Fitting an antibody Fv to an S4 domain-containing protein

A site that mixes oily side chains with lysines and arginines poses a double problem: a binder must cover the nonpolar surface closely without burying charges that have no partner. The S4 domain-containing protein from Aneurinibacillus thermoaerophilus presented such a site, spread over strands, loops and a little helix.

Target sequence: MNILAVLTQTGMCPTHGEARRMVFQGAVKVDKELTNNPDLRLQDGIYEVSVGIKKNCILKICGGQLASFFPRKAGR

Starting Fv: VH: EVQLQQSGAELVKPGSSVKISCKTSGDTSTDYSINWVKQSHGKSLEWIGNIWPDDGDTRYNQKFKGKATLTVDKSSSTAYIQLNSLTSEDSAVYYCARTLVEPDKSDLIPKEYWGQGTTLTVSS VL: DIVMTQSPASLSASVGDTVTITCRASEFIAKNVTWYQQKQGGSPQLLVYAANKLGDAVPSRFSGSGSGTQFSLKINRLQPEDFGTYYCQHDNWSGSAFGGGTKLEIK

Predicted starting complex, target first:
Amino acid sequence: MNILAVLTQTGMCPTHGEARRMVFQGAVKVDKELTNNPDLRLQDGIYEVSVGIKKNCILKICGGQLASFFPRKAGR
Amino acid sequence: EVQLQQSGAELVKPGSSVKISCKTSGDTSTDYSINWVKQSHGKSLEWIGNIWPDDGDTRYNQKFKGKATLTVDKSSSTAYIQLNSLTSEDSAVYYCARTLVEPDKSDLIPKEYWGQGTTLTVSS
Amino acid sequence: DIVMTQSPASLSASVGDTVTITCRASEFIAKNVTWYQQKQGGSPQLLVYAANKLGDAVPSRFSGSGSGTQFSLKINRLQPEDFGTYYCQHDNWSGSAFGGGTKLEIK
Repeated sequence: MNILAVLTQTGMCPTHGEARRMVFQGAVKVDKELTNNPDLRLQDGIYEVSVGIKKNCILKICGGQLASFFPRKAGR
Repeated sequence: EVQLQQSGAELVKPGSSVKISCKTSGDTSTDYSINWVKQSHGKSLEWIGNIWPDDGDTRYNQKFKGKATLTVDKSSSTAYIQLNSLTSEDSAVYYCARTLVEPDKSDLIPKEYWGQGTTLTVSS
Repeated sequence: DIVMTQSPASLSASVGDTVTITCRASEFIAKNVTWYQQKQGGSPQLLVYAANKLGDAVPSRFSGSGSGTQFSLKINRLQPEDFGTYYCQHDNWSGSAFGGGTKLEIK
């Protein structure tokens, strides 16, 4: 599943354009590791995804689709 | 076992304010949020917002900004919703709910605990 | 804002029947749907999460299905204790949206 689709479908970014800008700005982390690749694809699994300091979630990808989403405070 | 106990029913006049409490008891993690939900008689559930008890940070439904204020007292494990400038449209049952997500090897398993609800009646 | 459109608004059925309640999302939400049961005088209780996974201690006669924008809750061999109101819900960072509810009455 593409990282921009993850950010938009979770509502962490309102648009693909904003999601792309946030990735370029180094504001996006997956499992606490920064990504600046807007073409990143996540395999099936469970991930912690953050945008900036305030937005954080734990989510599951199954069959290449978002299966669940839970908002969380960062660093927990 | 986690329990959420809400304050009792309120009968109030239009234009006033009210504060509803939600006390959490039992063994609790710090990795949860308290959500507030409005249920009007004969209507669907509406999400008001949530608060994270550890730092008091909040998210609000845009519809309820200016109407509702969410706070927490960490020392008493009590969350609050304050409703301002009350009208008859604010008459409803208000619920608090605690959501915790426990990762399993292959799944995210939600545990949800709901308060009993608090009936608010705004009457002229 | 995502709108969850639930149908039917009310439903009457006999004990032993199979019933299906549907929910449609205004946008693509993949499998991110939760179903709740609220019995009269009670608080909502989680039945199904992630569109098709049963909550803790939920009887296997309940099942959820769907992906994308179309979702269903199915109740097999309807029991007297199943009457009440059922809600679908979607949650994301922008907020949470509930369906309008389906009141299930048992004849």

The antibody's heavy and light chains are marked HC and LC, and residues are numbered sequentially along each chain, without an antibody numbering scheme. All structures were predicted, and every effect came from comparing modelled interfaces, with nothing measured. Each mutant was built on the best design so far, called the template, and judged against it.

The first mutant, LC K53R, changed a CDR-L2 lysine that lay near the like charge of target K60. The modelled interface improved, and this became the template. The arginine remained near K60, while HC T99 gained contact with target F70. Arginine spreads its charge more widely and may be easier to accommodate there, but the contacts offered no clear explanation.

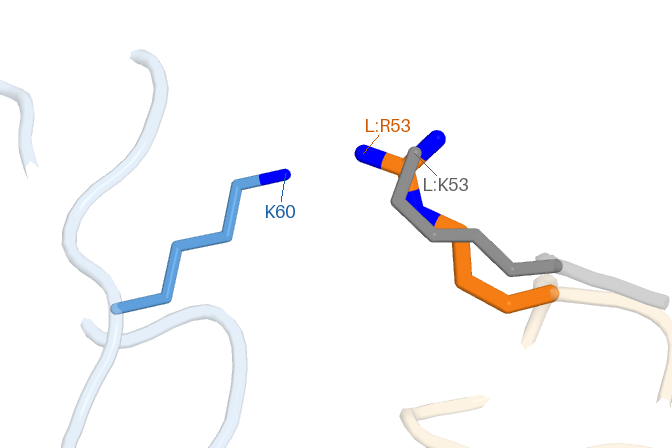
LC K53R beside target K60, with the old side chain gray, the new one orange and target residues blue. Each close-up shows one of several predicted models, with close polar atoms joined by dashes; the text follows the consensus of the predictions, so the two can differ.

HC D55E + LC D91E lengthened two acidic side chains. HC D55, in CDR-H2, had rested against target K73, and LC D91, in CDR-L3, had grazed target F69 and P71. The result was a predicted gain, and both replacements were carried forward. LC E91 now packed against P71, HC E55 brushed target A74 and R76, and the salt bridge to K73 passed from HC D57 to HC D54. Longer reach may have helped, though neither replacement could be credited alone.

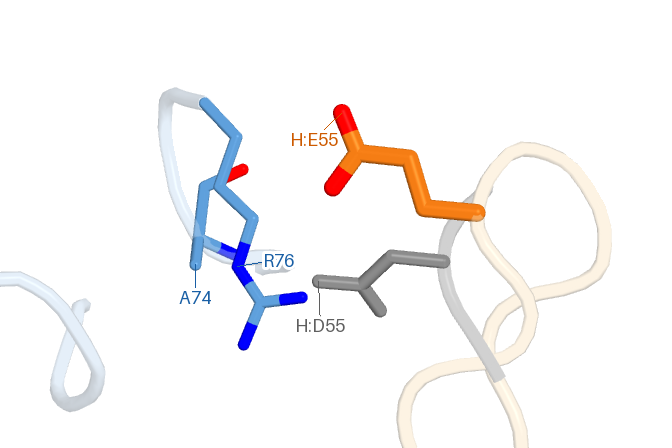
HC D55E near target A74 and R76, with the old binder laid onto the new pose.

HC R59L replaced a CDR-H2 arginine that lay against target P71. This was expected to reduce affinity. Leucine made no lasting contact, and HC W52 lost its packing on target P71 and R72. Although leucine is more hydrophobic, it probably lacked the length to reach the proline ring.

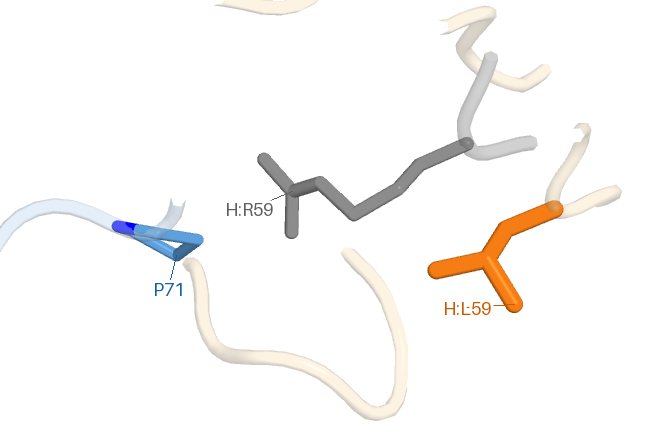
HC R59L and target P71.

HC L108M altered a CDR-H3 leucine nestled among target I46, I58, L59, K60 and F70, a largely nonpolar patch on the strands. The predicted loss was large. Methionine kept those neighbors and added target S68, but farther away the hydrogen bonds from LC K31 to target L66 and from LC S67 to target Q65 disappeared. A longer, unbranched side chain may have seated the whole Fv differently.

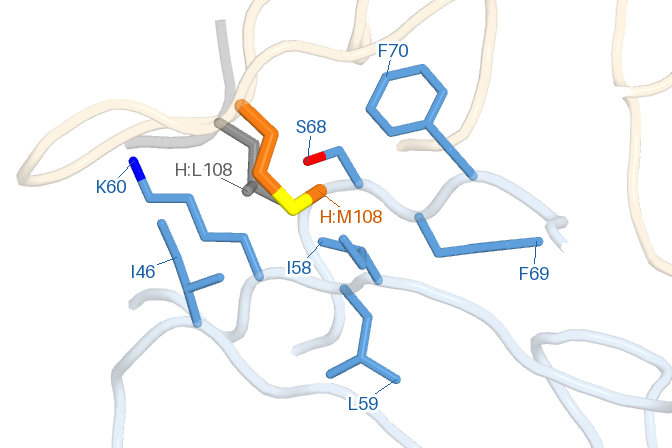
HC L108M among target I46, I58, L59, K60, S68, F69 and F70.

HC L108S + LC F28V changed the same leucine along with a CDR-L1 phenylalanine that packed against target Q9. The modelled interface deteriorated sharply. No reliable pose emerged, so new contacts could not be read. A small, polar serine would be expected to leave the oily patch poorly covered, although the lost aromatic ring may also have mattered.

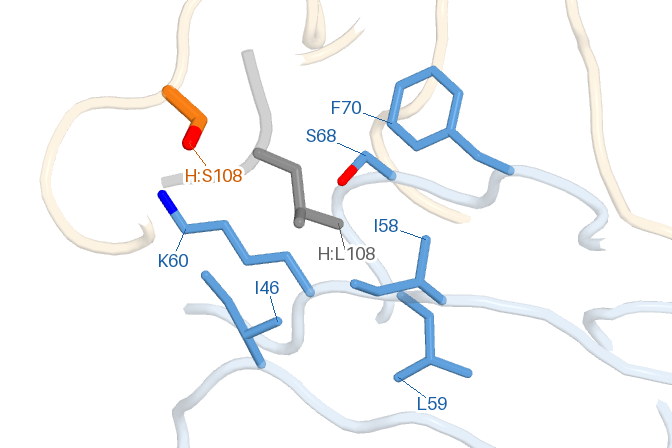
HC L108S near target I46, I58, L59, K60, S68 and F70, with the mutant laid onto the template's pose.

HC R59Q offered a neutral, polar substitute for the arginine on target P71. It gave a predicted loss. Like leucine, glutamine found no stable partner, and LC A30 and LC K31 also came away from target L66. Since an oily and a polar substitute fared alike, arginine's reach or charge seemed to be what counted.

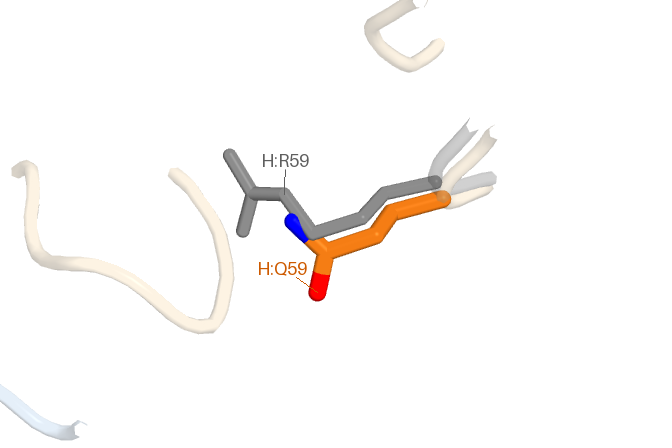
HC R59Q, with the old binder laid onto the new pose and no target residue close enough to draw.

HC D107V + HC L108V changed an aspartate that formed a salt bridge with target K60 and the adjoining leucine on the nonpolar patch. Predicted affinity fell steeply. HC V107 had no consistent contact, and HC V108 reached only target I46 and F70. The loop had given up both a charge pair and part of its packing, and either could have driven the loss.

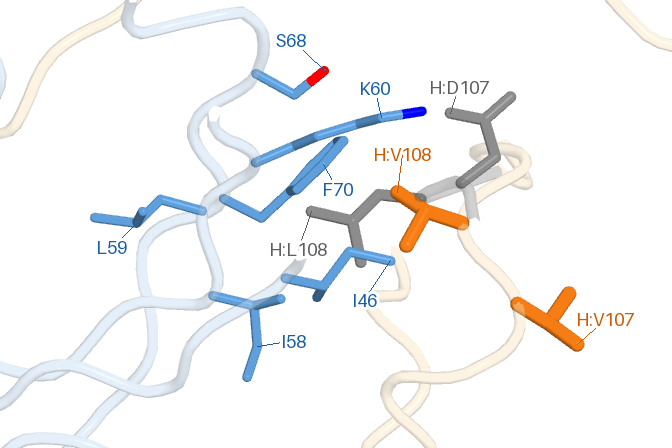
HC D107V + HC L108V near target I46, I58, L59, K60, S68 and F70.

LC N32A trimmed a CDR-L1 asparagine that only skimmed target L66, A67, S68 and F69. The modelled interface deteriorated. Alanine no longer engaged that strand, and nothing else shifted appreciably. Even light contact from a polar amide was apparently worth keeping.

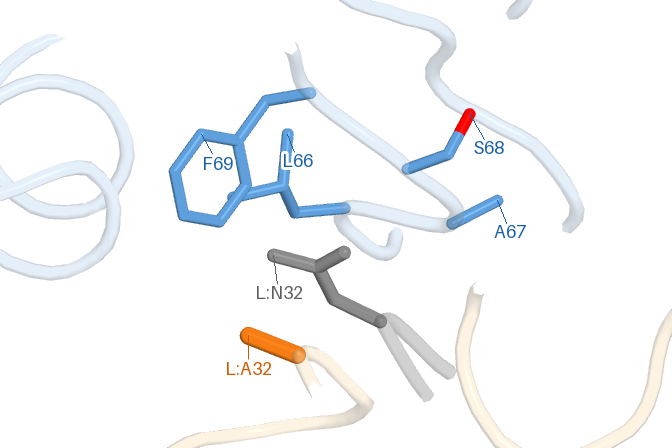
LC N32A beside target L66, A67, S68 and F69.

HC D54L + HC D57Y removed two CDR-H2 acids, the first paired with target K73 and the second grazing target A74. The pair was expected to reduce affinity. HC L54 lost the salt bridge and made no contact in its place, while HC Y57 leaned on target K54. That new packing probably could not repay the loss of negative charge facing a basic loop.

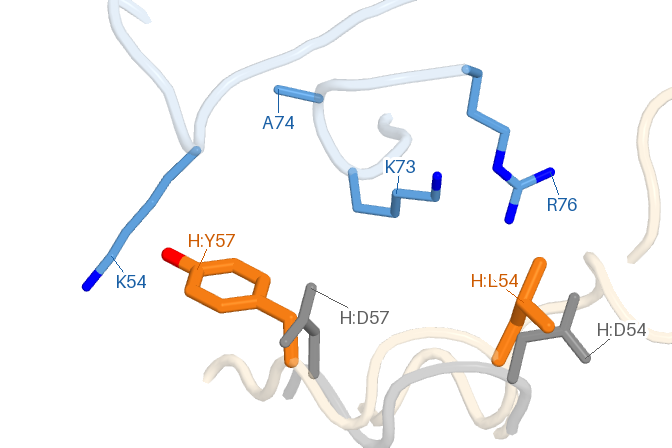
HC D54L + HC D57Y near target K54, K73, A74 and R76.

HC S106I + LC F28A replaced a CDR-H3 serine with a backbone hydrogen bond to target K60, and the phenylalanine on target Q9. A predicted loss followed. The hydrogen bond survived, as backbone bonds often do when a side chain changes, but LC A28 no longer touched Q9 and LC S67 let go of target Q65. This pointed toward the missing ring without isolating it.

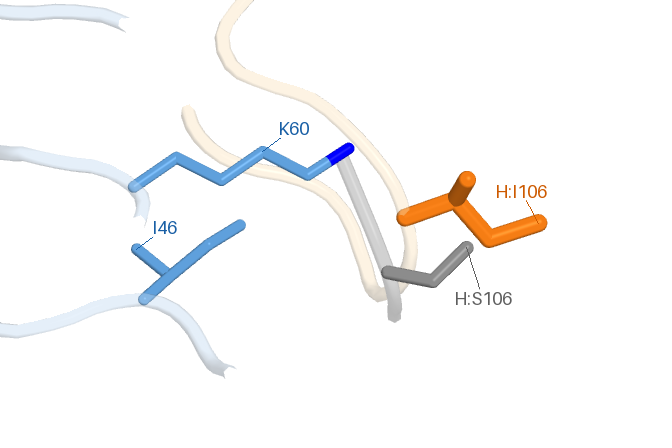
HC S106I near target I46 and K60.

HC T30S + LC I29E changed two peripheral residues, which had lightly touched target K73 and L66, respectively. The modelled interface worsened. Neither new residue held a contact, and although LC N32 gained a hydrogen bond to the backbone of target F69, LC K31 separated from target L66 and A67. An isoleucine at this position often supports CDR-L1 from within, so a charge there may have disturbed the loop.

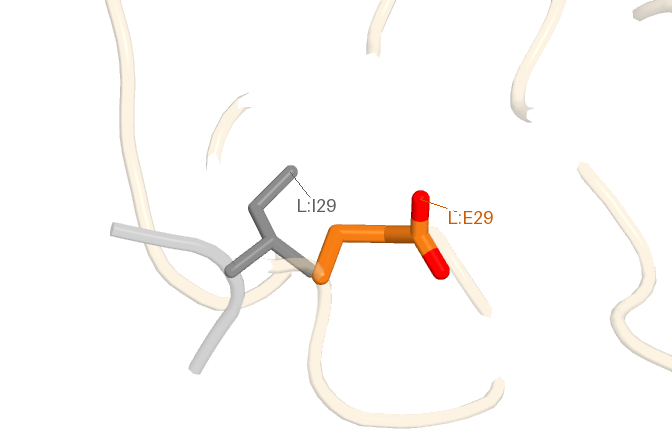
LC I29E, with no target residue close enough to draw.

HC L108F + LC W93E replaced the leucine on the nonpolar patch and a CDR-L3 tryptophan. The tryptophan had made a backbone hydrogen bond with target T10 and packed against target G11, M12, K55, N56, F69 and P71. This mutant was expected to reduce affinity greatly, and its pose was too uncertain to interpret. Phenylalanine may have been too bulky, and glutamate could hardly cover the same surface as an indole ring, but their shares could not be separated.

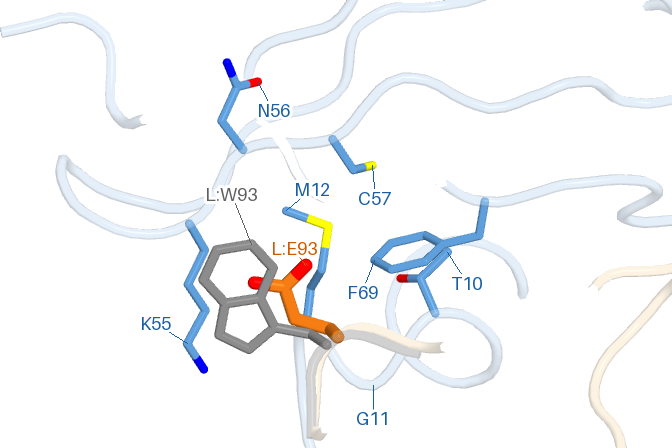
LC W93E near target T10, G11, M12, K55, N56, C57 and F69, with the mutant laid onto the template's pose.

HC L108I + LC F28I put isoleucine in place of both the leucine on the strands and the phenylalanine on target Q9. Predicted affinity declined, though less than with the earlier mutants at HC 108. HC I108 retained the leucine's partners, whereas LC I28 lost Q9. Isoleucine may have been a passable mimic of leucine, but either its different branching or the absent ring could explain the cost.

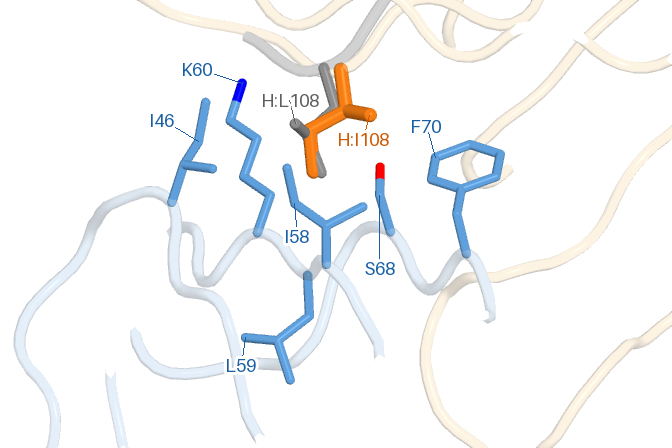
HC L108I among target I46, I58, L59, K60, S68 and F70.

HC D31K + LC A30H reversed the charge of a CDR-H1 aspartate paired with target R72 and enlarged an alanine resting on target L66. The outcome was a large predicted loss. HC K31 made a backbone hydrogen bond with target K73 but placed its positive charge near R72. LC H30 touched target Q9 as well as L66, while HC W52 and HC R59 left target P71. Turning attraction into repulsion was a likely cause, though the histidine may have contributed.

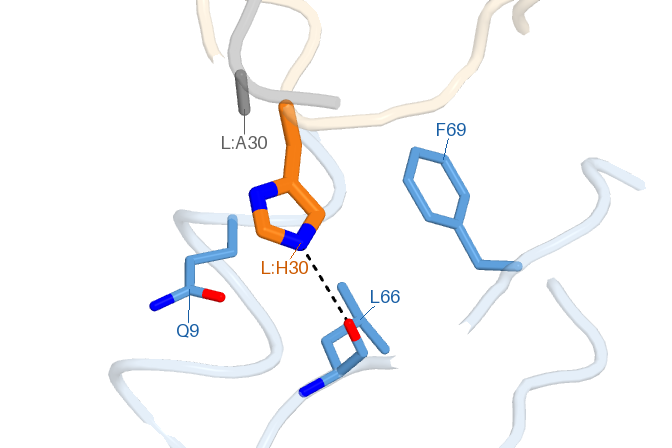
LC A30H near target Q9, L66 and F69, with the old binder laid onto the new pose.

LC F28W + LC E91Y introduced larger aromatic side chains at positions that packed against target Q9 and P71, respectively. The modelled interface deteriorated. LC Y91 still met P71, but LC W28 only grazed Q9, and LC A30 and LC K31 lost their hold on target L66. The added bulk may have nudged CDR-L1 away from the target.

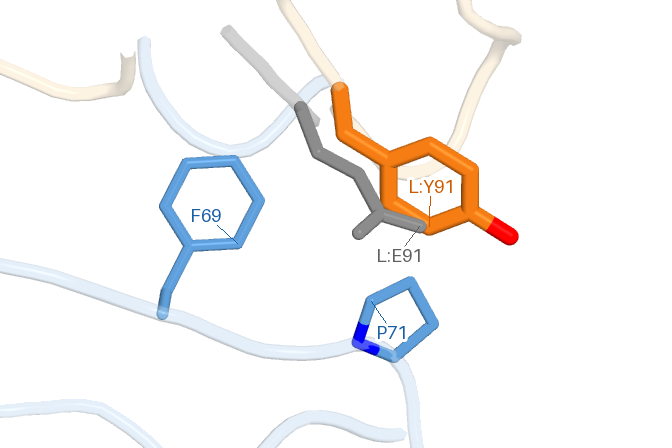
LC E91Y beside target F69 and P71.

HC E55W + HC P110L replaced the glutamate that brushed target A74 and R76 and a CDR-H3 proline that lay on target F70. The pair was expected to enhance affinity, and it became the template. HC W55 hydrogen-bonded to the backbone of A74 and packed against R76, while HC L110 kept the contact with F70. HC V101 gained target I58, and HC D31 switched its salt bridge from target R72 to K73, although LC A30 and LC K31 lost contacts with target L66. An indole can both donate a hydrogen bond and lie against arginine, which may have helped, but the leucine could also have been responsible.

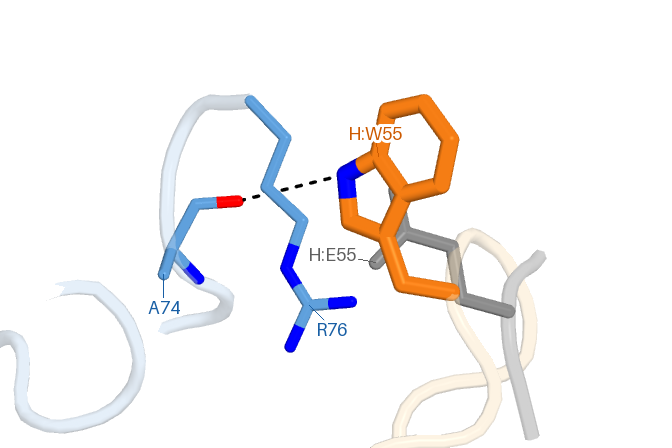
HC E55W beside target A74 and R76.

HC P103R + HC S106L changed a CDR-H3 proline that touched target I46 and I58, and the serine whose backbone bonded to target K60. Predicted affinity was essentially unchanged, so the template was kept. HC R103 retained only I46, and HC L106 preserved the backbone bond, as isoleucine had. These positions seemed fairly tolerant, unless opposing effects cancelled.

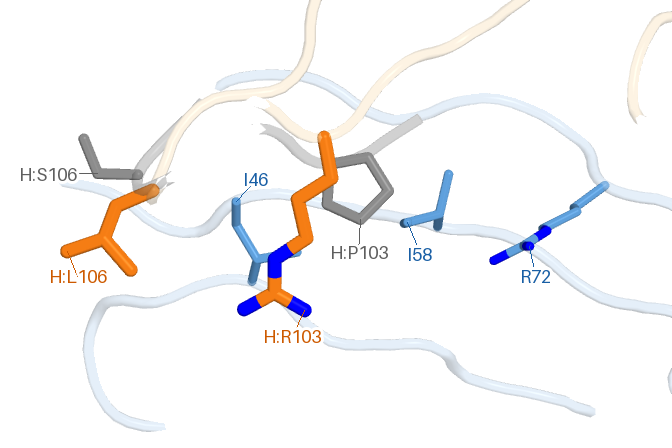
HC P103R + HC S106L near target I46, I58 and R72.

HC L108H placed an imidazole where leucine contacted target I46, I58, L59, K60 and F70. The modelled interface deteriorated markedly. Histidine lost L59 and K60, and the salt bridges from HC D31 and HC D54 to target K73 vanished too. A flat, polar ring probably fitted badly on a patch suited to leucine's shape and oiliness.

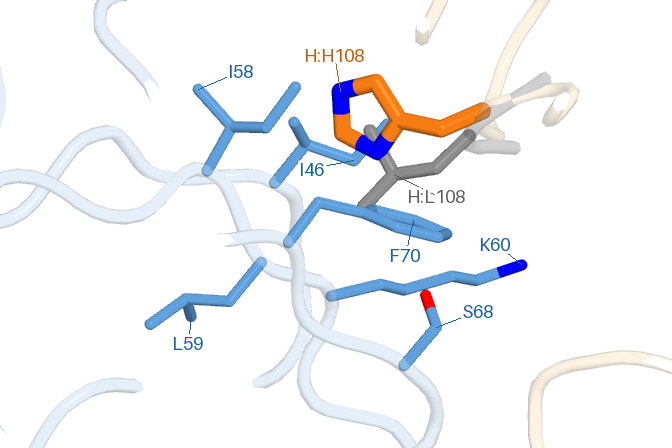
HC L108H among target I46, I58, L59, K60, S68 and F70.

The best design overall was the template formed by HC E55W + HC P110L. Relative to the start it carried HC D55W + HC P110L + LC K53R + LC D91E, with a confidently modelled interface and a large predicted gain in affinity.

Final Fv: VH: EVQLQQSGAELVKPGSSVKISCKTSGDTSTDYSINWVKQSHGKSLEWIGNIWPDWGDTRYNQKFKGKATLTVDKSSSTAYIQLNSLTSEDSAVYYCARTLVEPDKSDLILKEYWGQGTTLTVSS VL: DIVMTQSPASLSASVGDTVTITCRASEFIAKNVTWYQQKQGGSPQLLVYAANRLGDAVPSRFSGSGSGTQFSLKINRLQPEDFGTYYCQHENWSGSAFGGGTKLEIK

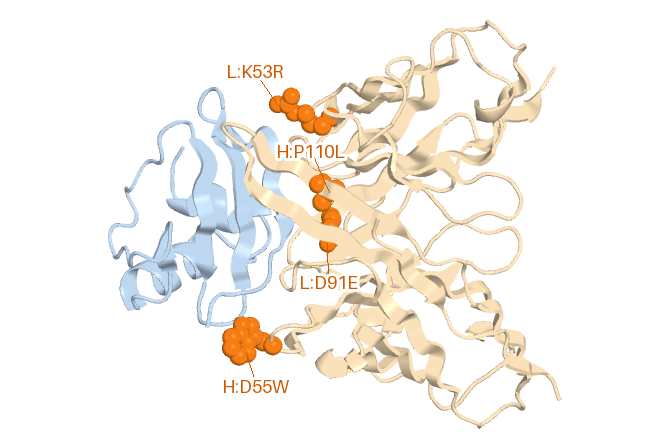
The final complex, with the target pale blue, the binder pale orange and side chains that differ from the start shown as orange spheres.

The predictions favored, above all, leucine at HC 108 on the target patch of I46, I58, L59, K60 and F70. Methionine and histidine were each very costly alone, and no paired replacement there matched the template. Nonpolar HC V101 and HC L110 extended the cover over F70, while HC D107 paired with K60. Toward the target's basic loop, the models favored acids at HC 31, 54 and 57 for K73 and R76, together with tryptophans at HC 52 and 55. The long HC R59 on target P71 was preferred even to a more hydrophobic residue.

On the light chain, the favored arrangement had LC W93 against target T10, M12, K55 and P71, LC F28 on Q9, LC N32 at F69, LC E91 on P71 and arginine at LC 53. Apart from LC 32 and 53, those preferences rested on paired replacements and were less certain. The predictions argued against reshaping HC 108, shortening HC R59 or LC N32, stripping or reversing the acids that face the target's basic residues, and adding charge at LC 29.